User: The target is a head-tail adaptor protein from an unclassified Sphingomonas.

Target sequence: MRAGRLDRQIGICKYGIVTNEGGDDVEGFAPALAVAAGIKHLPGAERLQSAENAAMAPTVFLIRWSPDLDPDAPTGINPKDRIEYPVASGRFLNVTSAIELGRRDTIEIAATGAAD

Starting nanobody, numbered sequentially along the chain: QVQLQESGGGLVQAGGSLRLSCAASGSIFIIHNMGWYRQAPGKQRELVAHSLSEDYSKYADSVKGRFTISRDNAKNTVYLQMNSLKPEDTAVYYCNANAFDGGPILRNYWGQGTQVTVSS

This is the structural model for those sequences.
């Protein structure tokens, strides 16, 4: 992985167990883990862009591989998770896939915008 | 299980400084993020500062420029340096962490809290 290609910051928001205002453990999204990422744009998506279609188009993020984010591990990134981009912005994309590229080198994360 | 222990609270005069510490211990695979919240009597708990990574932190608007969060990953410890303290900063300060503790589920943990009192 070339470090210079990771020129953005994204938030990885794991789906897990959080404590609500009443003190109960419930399922939900944890606060983001900020991670350096590169963005990969799909060819041809620009020709189909409208406000509605842009929300449906996948965004592809590239991050450095790590054992806690390994998509093949139980703790790894999976489709229950979401990406906050920009980080700390409150704007979220739903993870649709995550795959390892190379041998413990890169994780490729596909995510789509939520419908309003 | 992960336990969080806060320290460094106390009584301080307005304009003074305090440094809070929170150490995480127990069965820790990895801590994704750590932060500080506070709750004044009769108010809801509110975010103060959250360390989202080594290089990225989020602050409440009311504390920006006065408070600094930092983290020592080797000790699983987060710090809150509080400068230019005001009486409205009086609250119980709670440490928060989100961590994997050996299972596959990320879990949210809270400390017991430390009192900070700022007198005029």
């Amino acid at each position: 992985m070339r470090a210079g290609r990771l020129d953005r910051q994204i938030g990885i928001c794991k789906y897990g167990i959080v404590t609500n205002e009443g003190g109960d453990d419930v399922e939900g999204f944890a606060p983001a883990l900020a991670v350096a990422a590169g963005i990969k744009h799909l060819p041809g998506a620009e020709r189909l862009q409208s406000a509605e279609n842009a929300a449906m188009a996948p965004t592809v993020f590239l991050i450095r591989w790590s054992p806690d984010l390994d998509p093949d591990a139980p703790t790894g990134i999976n489709p229950k998770d979401r990406i906050e981009y920009p980080v700390a912005s409150g704007r979220f994309l739903n993870v649709t896939s995550a795959i390892e590229l190379g041998r413990r080198d890169t994780i490729e994360i596909a995510a789509t915008g939520a419908a309003d | 299980q992960v336990q969080l222990q806060e320290s460094g609270g106390g009584l301080v005069q307005a304009g003074g400084s305090l440094r809070l510490s929170c150490a995480a211990s127990g069965s820790i695979f990895i801590i994704h993020n750590m932060g500080w919240y506070r709750q004044a009597p009769g108010k809801q708990r509110e975010l103060v500062a959250h360390s989202l990574s080594e290089d990225y932190s989020k602050y409440a608007d009311s504390v920006k420029g006065r408070f600094t969060i930092s983290r020592d990953n080797a000790k699983n410890t987060v710090y809150l340096q509080m400068n230019s303290l005001k009486p409205e900063d009086t609250a119980v300060y709670y440490c928060n962490a989100n961590a994997f503790d050996g299972g596959p589920i990320l879990r949210n943990y809270w400390g017991q809290g430390t009192q900070v009192t700022v007198s005029s």

Expert: Every structure and effect on binding here is a judgment from computer modelling of the interface, not a measurement.

User: What does Tyr56Arg/Ile105Gln do to the nanobody?

Expert: The pair is predicted to be damaging, so the starting design remains the incumbent. Tyr56 in CDR2 rests on target Ala34, Val87 and Ala88, and Ile105 in CDR3 on target Gly16 and Ile17. The candidate has no reliable pose. Polar replacements may suit these nonpolar patches poorly, but neither can be blamed alone.

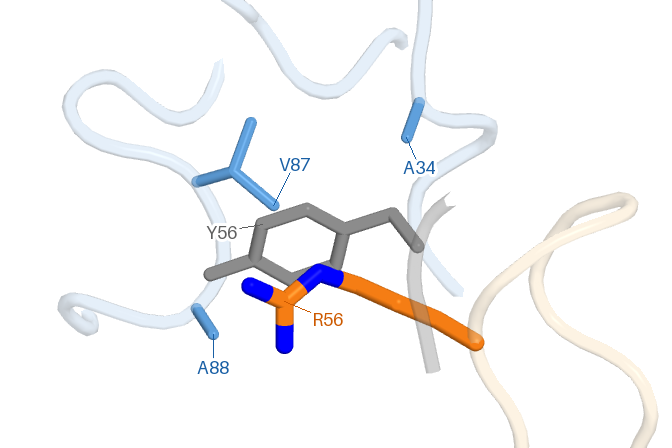
Tyr56Arg near target Ala34, Val87 and Ala88, with the old side chain gray, the new one orange and target residues blue. Each close-up shows one of several predicted models, with close polar atoms joined by dashes; the discussion ignores those that don't recur across predictions.

User: And Leu52Met, in CDR2?

Expert: This is expected to be a stronger binder and becomes the incumbent. Met52 keeps leucine's backbone hydrogen bond with target Ala34 and adds packing on target Ala32, perhaps through its longer, more flexible side chain. The gain comes despite losses elsewhere, including the bond from binder His32 to target Asp68.

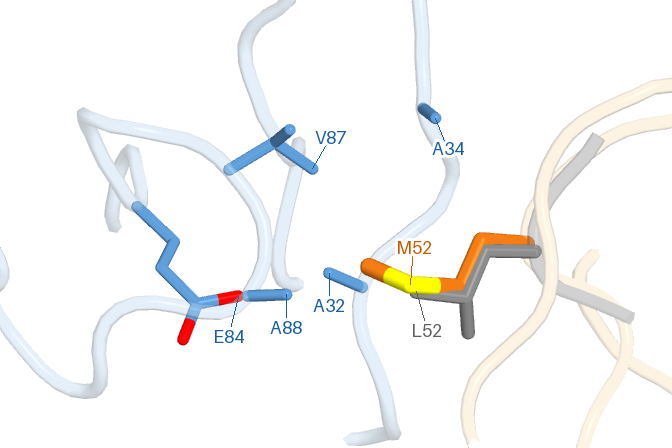
Leu52Met with target Ala32, Ala34, Glu84, Val87 and Ala88.

User: What about Phe100Tyr, in CDR3?

Expert: It is predicted to be tolerated, with no clear gain, so the incumbent stays. Both rings lie against target Lys14 and Thr75. Tyrosine adds a hydrogen bond to that lysine, which seems to contribute little here.

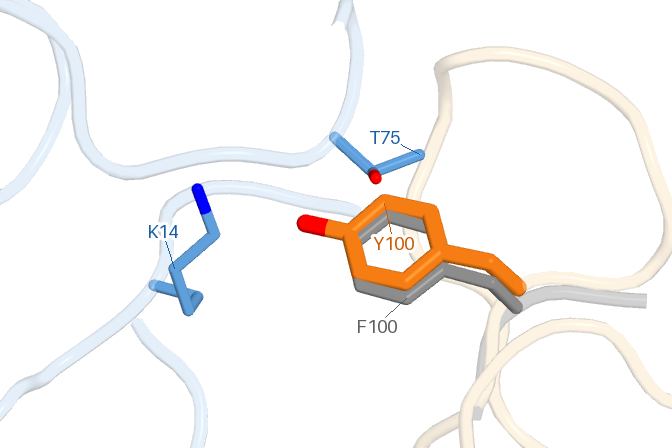
Phe100Tyr beside target Lys14 and Thr75.

User: How does Ile105Phe fare?

Expert: A weaker binder is expected. Ile105 only grazes target Ile17 in the incumbent, and with phenylalanine the binding arrangement is uncertain. Such a light contact does not explain the loss.

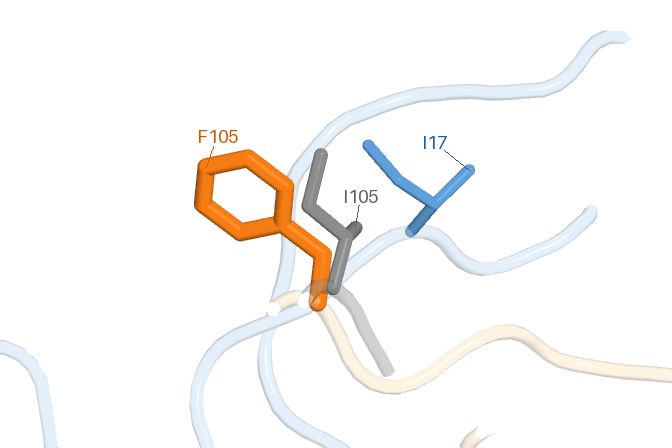
Ile105Phe next to target Ile17.

User: What happens with Ile30Asp, in CDR1?

Expert: The change is predicted to be severely damaging. Ile30 leans on target Asp68, so aspartate would put two negative charges close together. Repulsion is a plausible cause, though there is no dependable pose to confirm it.

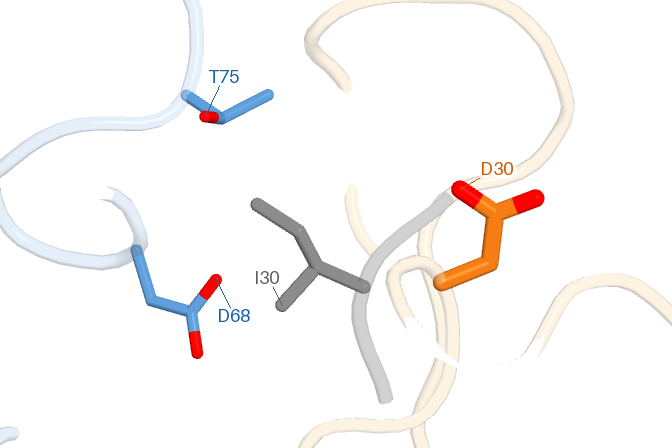
Ile30Asp with target Asp68 and Thr75.

User: And Asn33Tyr, in the same loop?

Expert: Expect a much weaker binder. Asn33 sits against target Pro31, and the tyrosine version cannot be placed convincingly. There may be too little room for a ring.

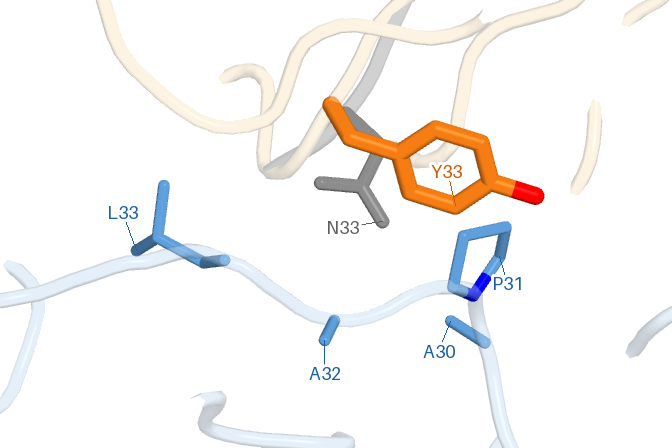
Asn33Tyr laid onto the earlier design's pose, with target Ala30, Pro31, Ala32 and Leu33.

User: What does Phe100Leu do?

Expert: It is predicted to be highly damaging. Phe100 covers target Lys14 and Thr75, whereas leucine yields no settled complex. Since tyrosine is tolerated, the site probably needs a flat aromatic face, not just hydrophobicity.

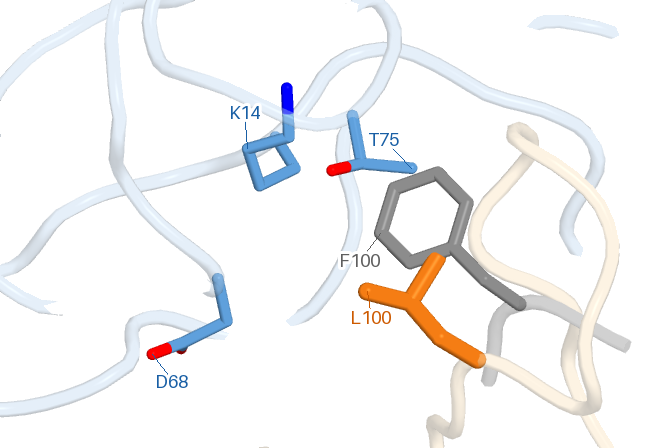
Phe100Leu with target Lys14, Asp68 and Thr75.

User: How about Asn33Arg/Asn108Asp?

Expert: This candidate is expected to be a far weaker binder. In the incumbent, Asn33 touches target Pro31, while Asn108 in CDR3 pairs backbones with target Ile17, contacts Val18 and hydrogen-bonds to Thr19. No trustworthy pose remains. Arginine may crowd position 33, but the two effects cannot be separated.

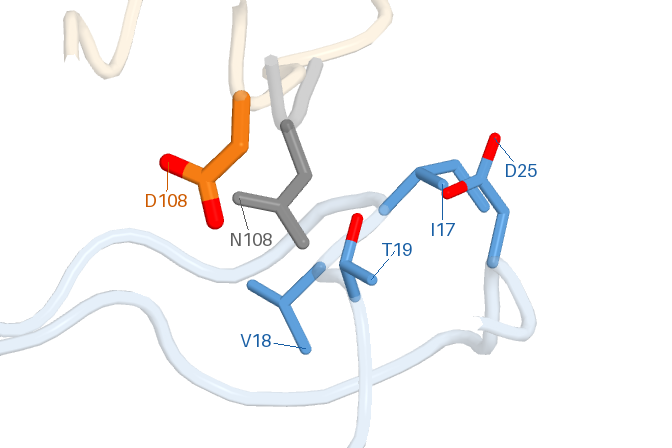
Asn108Asp with target Ile17, Val18, Thr19 and Asp25.

User: And Pro104Leu, in CDR3?

Expert: The prediction is that it is damaging. Pro104 just brushes target Pro74 and Thr75. Leucine packs against that threonine, and binder Arg107 and Asn108 gain contacts too, so contacts do not account for the decline. Proline's rigidity may help shape the loop.

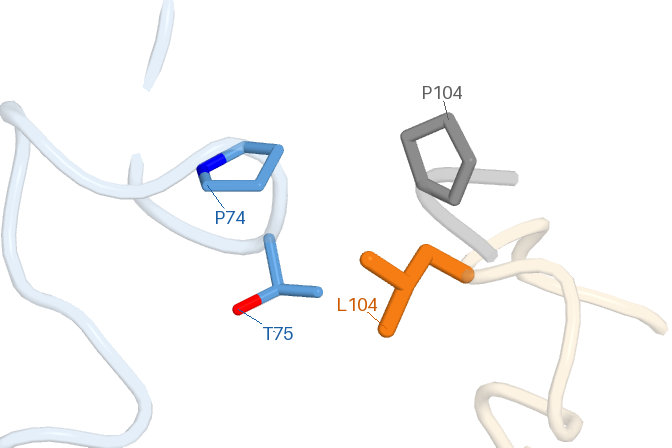
Pro104Leu beside target Pro74 and Thr75.

User: What of Pro104Phe/Asn108Glu?

Expert: Together they are predicted to be very damaging. Pro104 lies at the edge of target Pro74 and Thr75, and Asn108 along target Ile17 to Thr19, but the candidate's placement is unresolved. Losing proline again could matter, though glutamate's share is unknown.

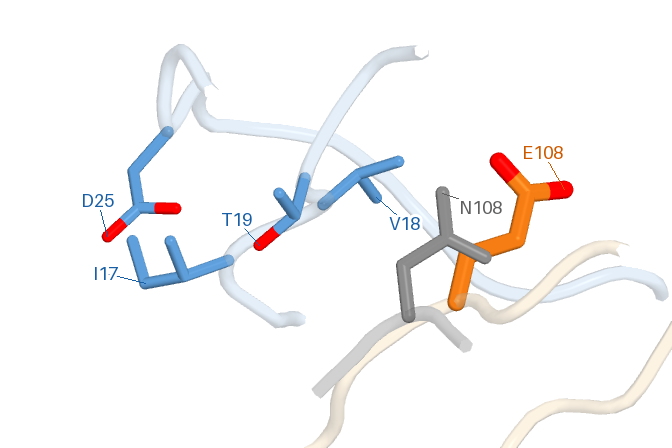
Asn108Glu with target Ile17, Val18, Thr19 and Asp25.

User: What does Asn33Thr give?

Expert: The change is predicted to be advantageous, making this the incumbent. Where asparagine touches target Pro31, threonine packs on target Leu33. It is compact, and its methyl group probably suits that nonpolar neighbor. Framework Trp110 loses its packing on target Thr19.

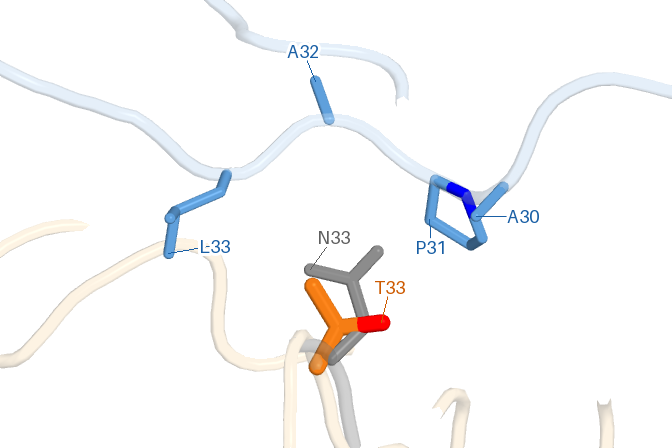
Asn33Thr with target Ala30, Pro31, Ala32 and Leu33.

User: And His32Asn, next door?

Expert: That is expected to be a weaker binder. His32 hydrogen-bonds to the target backbone at Ile12 and Pro31 and packs against target Lys14 and Leu33. Asparagine makes only glancing contact, apparently too small to replace the ring.

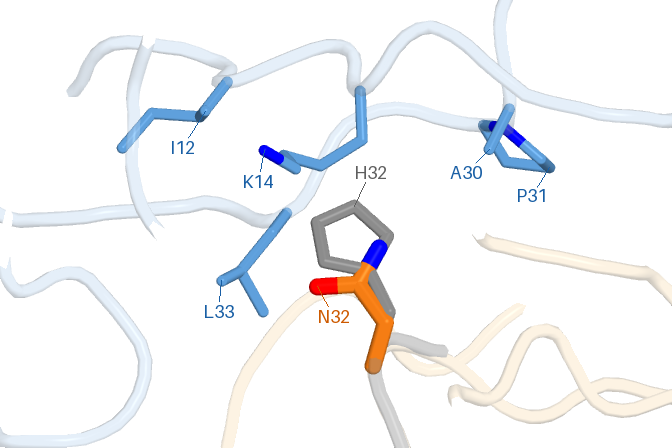
His32Asn with target Ile12, Lys14, Ala30, Pro31 and Leu33.

User: How does Phe100Ser/Ile105Phe do?

Expert: A far weaker binder is expected, with no credible pose. Serine removes the ring lying on target Lys14 and Thr75, and phenylalanine replaces the isoleucine touching target Ile17. The result fits earlier losses at both positions, and either may contribute.

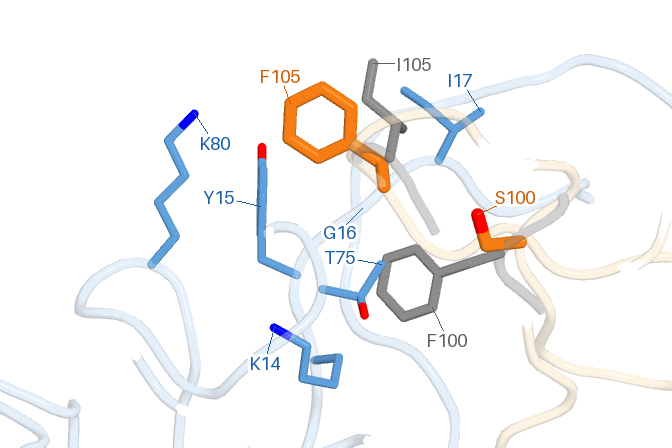
Phe100Ser/Ile105Phe with target Lys14, Tyr15, Gly16, Ile17, Thr75 and Lys80.

User: What about Thr33Lys?

Expert: Lysine is predicted to be severely damaging. It replaces threonine's contact with target Leu33 and leaves the binding mode undetermined. Alongside the tyrosine and arginine candidates, this suggests that position 33 needs a small side chain.

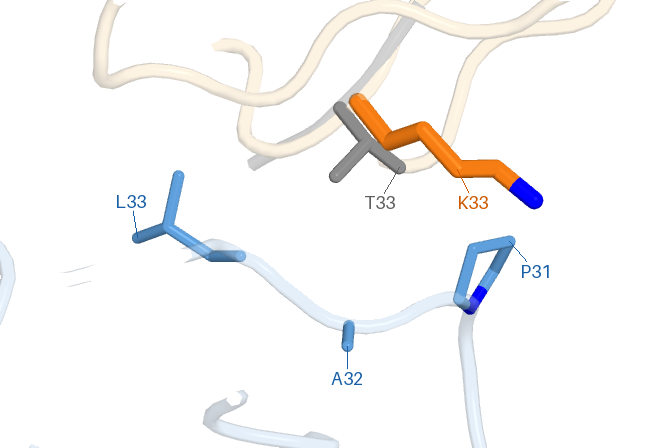
Thr33Lys laid onto the earlier design's pose, with target Pro31, Ala32 and Leu33.

User: And Ser53Asn/Phe100Tyr?

Expert: The pair is predicted to be advantageous and becomes the incumbent. In CDR2, Asn53 keeps serine's packing on target Ala34 and adds a hydrogen bond to its backbone. Tyr100 retains the ring contacts and bonds to target Lys14 and the Thr75 backbone. Binder Met52 also reaches target Val87, and Trp110 regains target Thr19. Tyrosine alone is neutral in an earlier design, which hints at asparagine's value without isolating it.

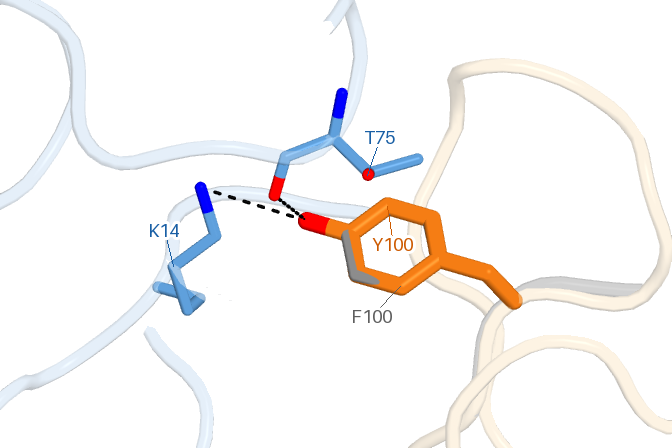
Phe100Tyr with target Lys14 and Thr75.

User: What comes of Phe29Tyr/Asn108Glu?

Expert: This candidate is expected to be a stronger binder, and it takes over as incumbent. In CDR1, the ring at 29 moves from target Thr75 to Asp68. Glu108 preserves the contacts with target Ile17 and Val18 and bonds to the backbone of Thr19. Binder His32 trades its backbone partners for target Asp68. Neither change earns sole credit, but glutamate is evidently acceptable here, making Pro104Phe the likelier problem in its earlier pairing.

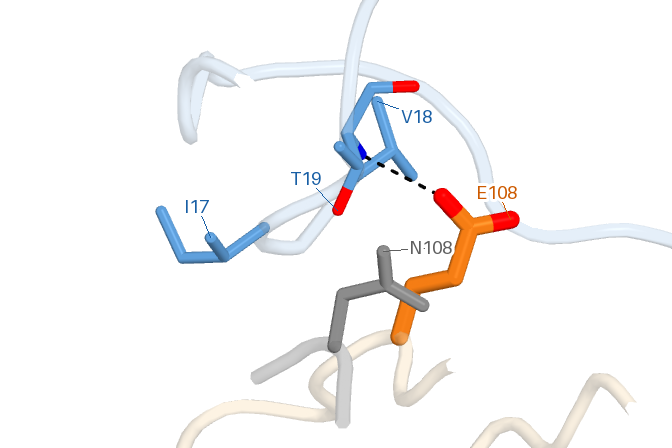
Asn108Glu with target Ile17, Val18 and Thr19.

User: And Asn98Phe, in CDR3?

Expert: It is predicted to be damaging. Asn98 rests on target Ala30 and Pro31, and phenylalanine extends to target Val18 too. However, binder Tyr29 and His32 lose target Asp68, and binder Ile105 loses target Gly16. The extra bulk may shift the surrounding loops.

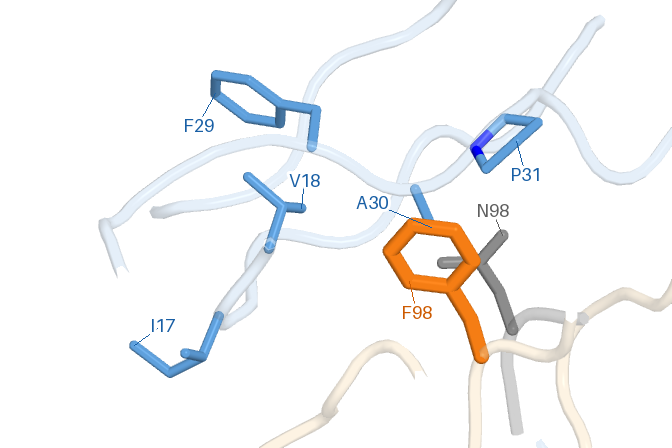
Asn98Phe with target Ile17, Val18, Phe29, Ala30 and Pro31.

User: What about Ile30Arg/Asn53Ser?

Expert: The expectation is a weaker binder. Arg30 keeps isoleucine's packing on target Asp68, adding a salt bridge there and hydrogen bonds to its backbone and to target Thr75. Yet binder Tyr29 and His32 lose that aspartate, Ser53 lacks the bond to target Ala34, and Met52 leaves target Val87. These losses may outweigh the salt bridge, though either change could be responsible.

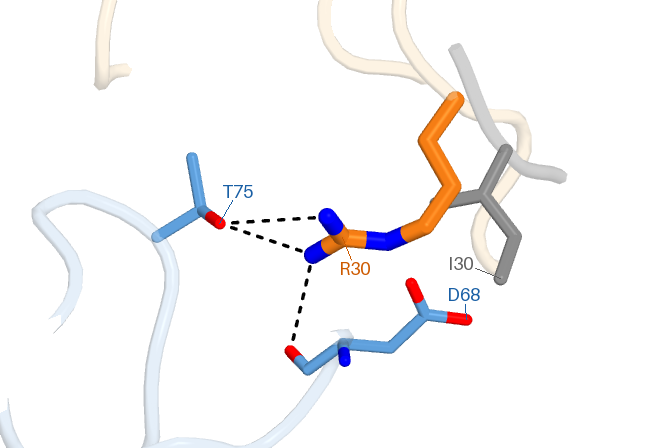
Ile30Arg with target Asp68 and Thr75.

User: Which design is best overall?

Expert: It is the incumbent, carrying Phe29Tyr/Asn33Thr/Leu52Met/Ser53Asn/Phe100Tyr/Asn108Glu. It is expected to be a much stronger binder than the start, and its interface is modelled with confidence.

Final sequence: QVQLQESGGGLVQAGGSLRLSCAASGSIYIIHTMGWYRQAPGKQRELVAHSMNEDYSKYADSVKGRFTISRDNAKNTVYLQMNSLKPEDTAVYYCNANAYDGGPILREYWGQGTQVTVSS

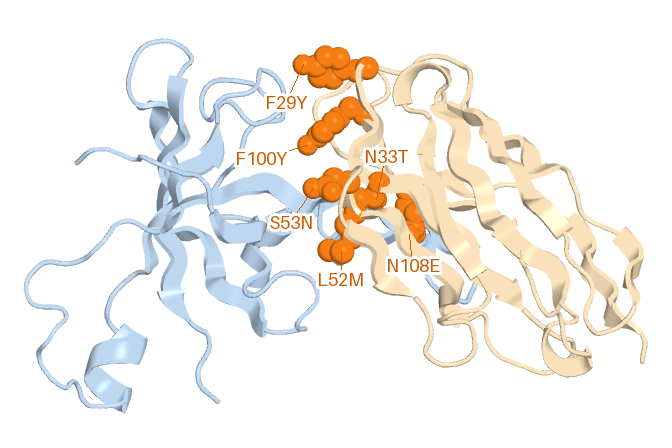
The final complex, with the target pale blue, the binder pale orange and side chains that differ from the start as orange spheres.

User: So what does this target want from a binder?

Expert: The predictions favor backbone pairing at two target strands: binder Leu106 and Glu108 with target Ile17, and binder Met52 with target Ala34. Around the latter, they favor a flexible nonpolar side chain at 52 for target Ala32 and Val87. The best design also has a backbone-bonding asparagine at 53 and tyrosine at 56, though neither is tested alone.

In CDR1, they favor histidine at 32 and a compact threonine at 33 against target Leu33, with Tyr29 and Ile30 beside target Asp68. In CDR3, they favor an aromatic ring at 100 over target Thr75, along with Asn98, Pro104 and Ile105.

They disfavor negative charge at 30, long or bulky residues at 33, losing the rings at 32 or 100, replacing the proline at 104, and phenylalanine at 98 or 105. An added contact is not reliably a predicted gain, especially when neighboring residues lose theirs.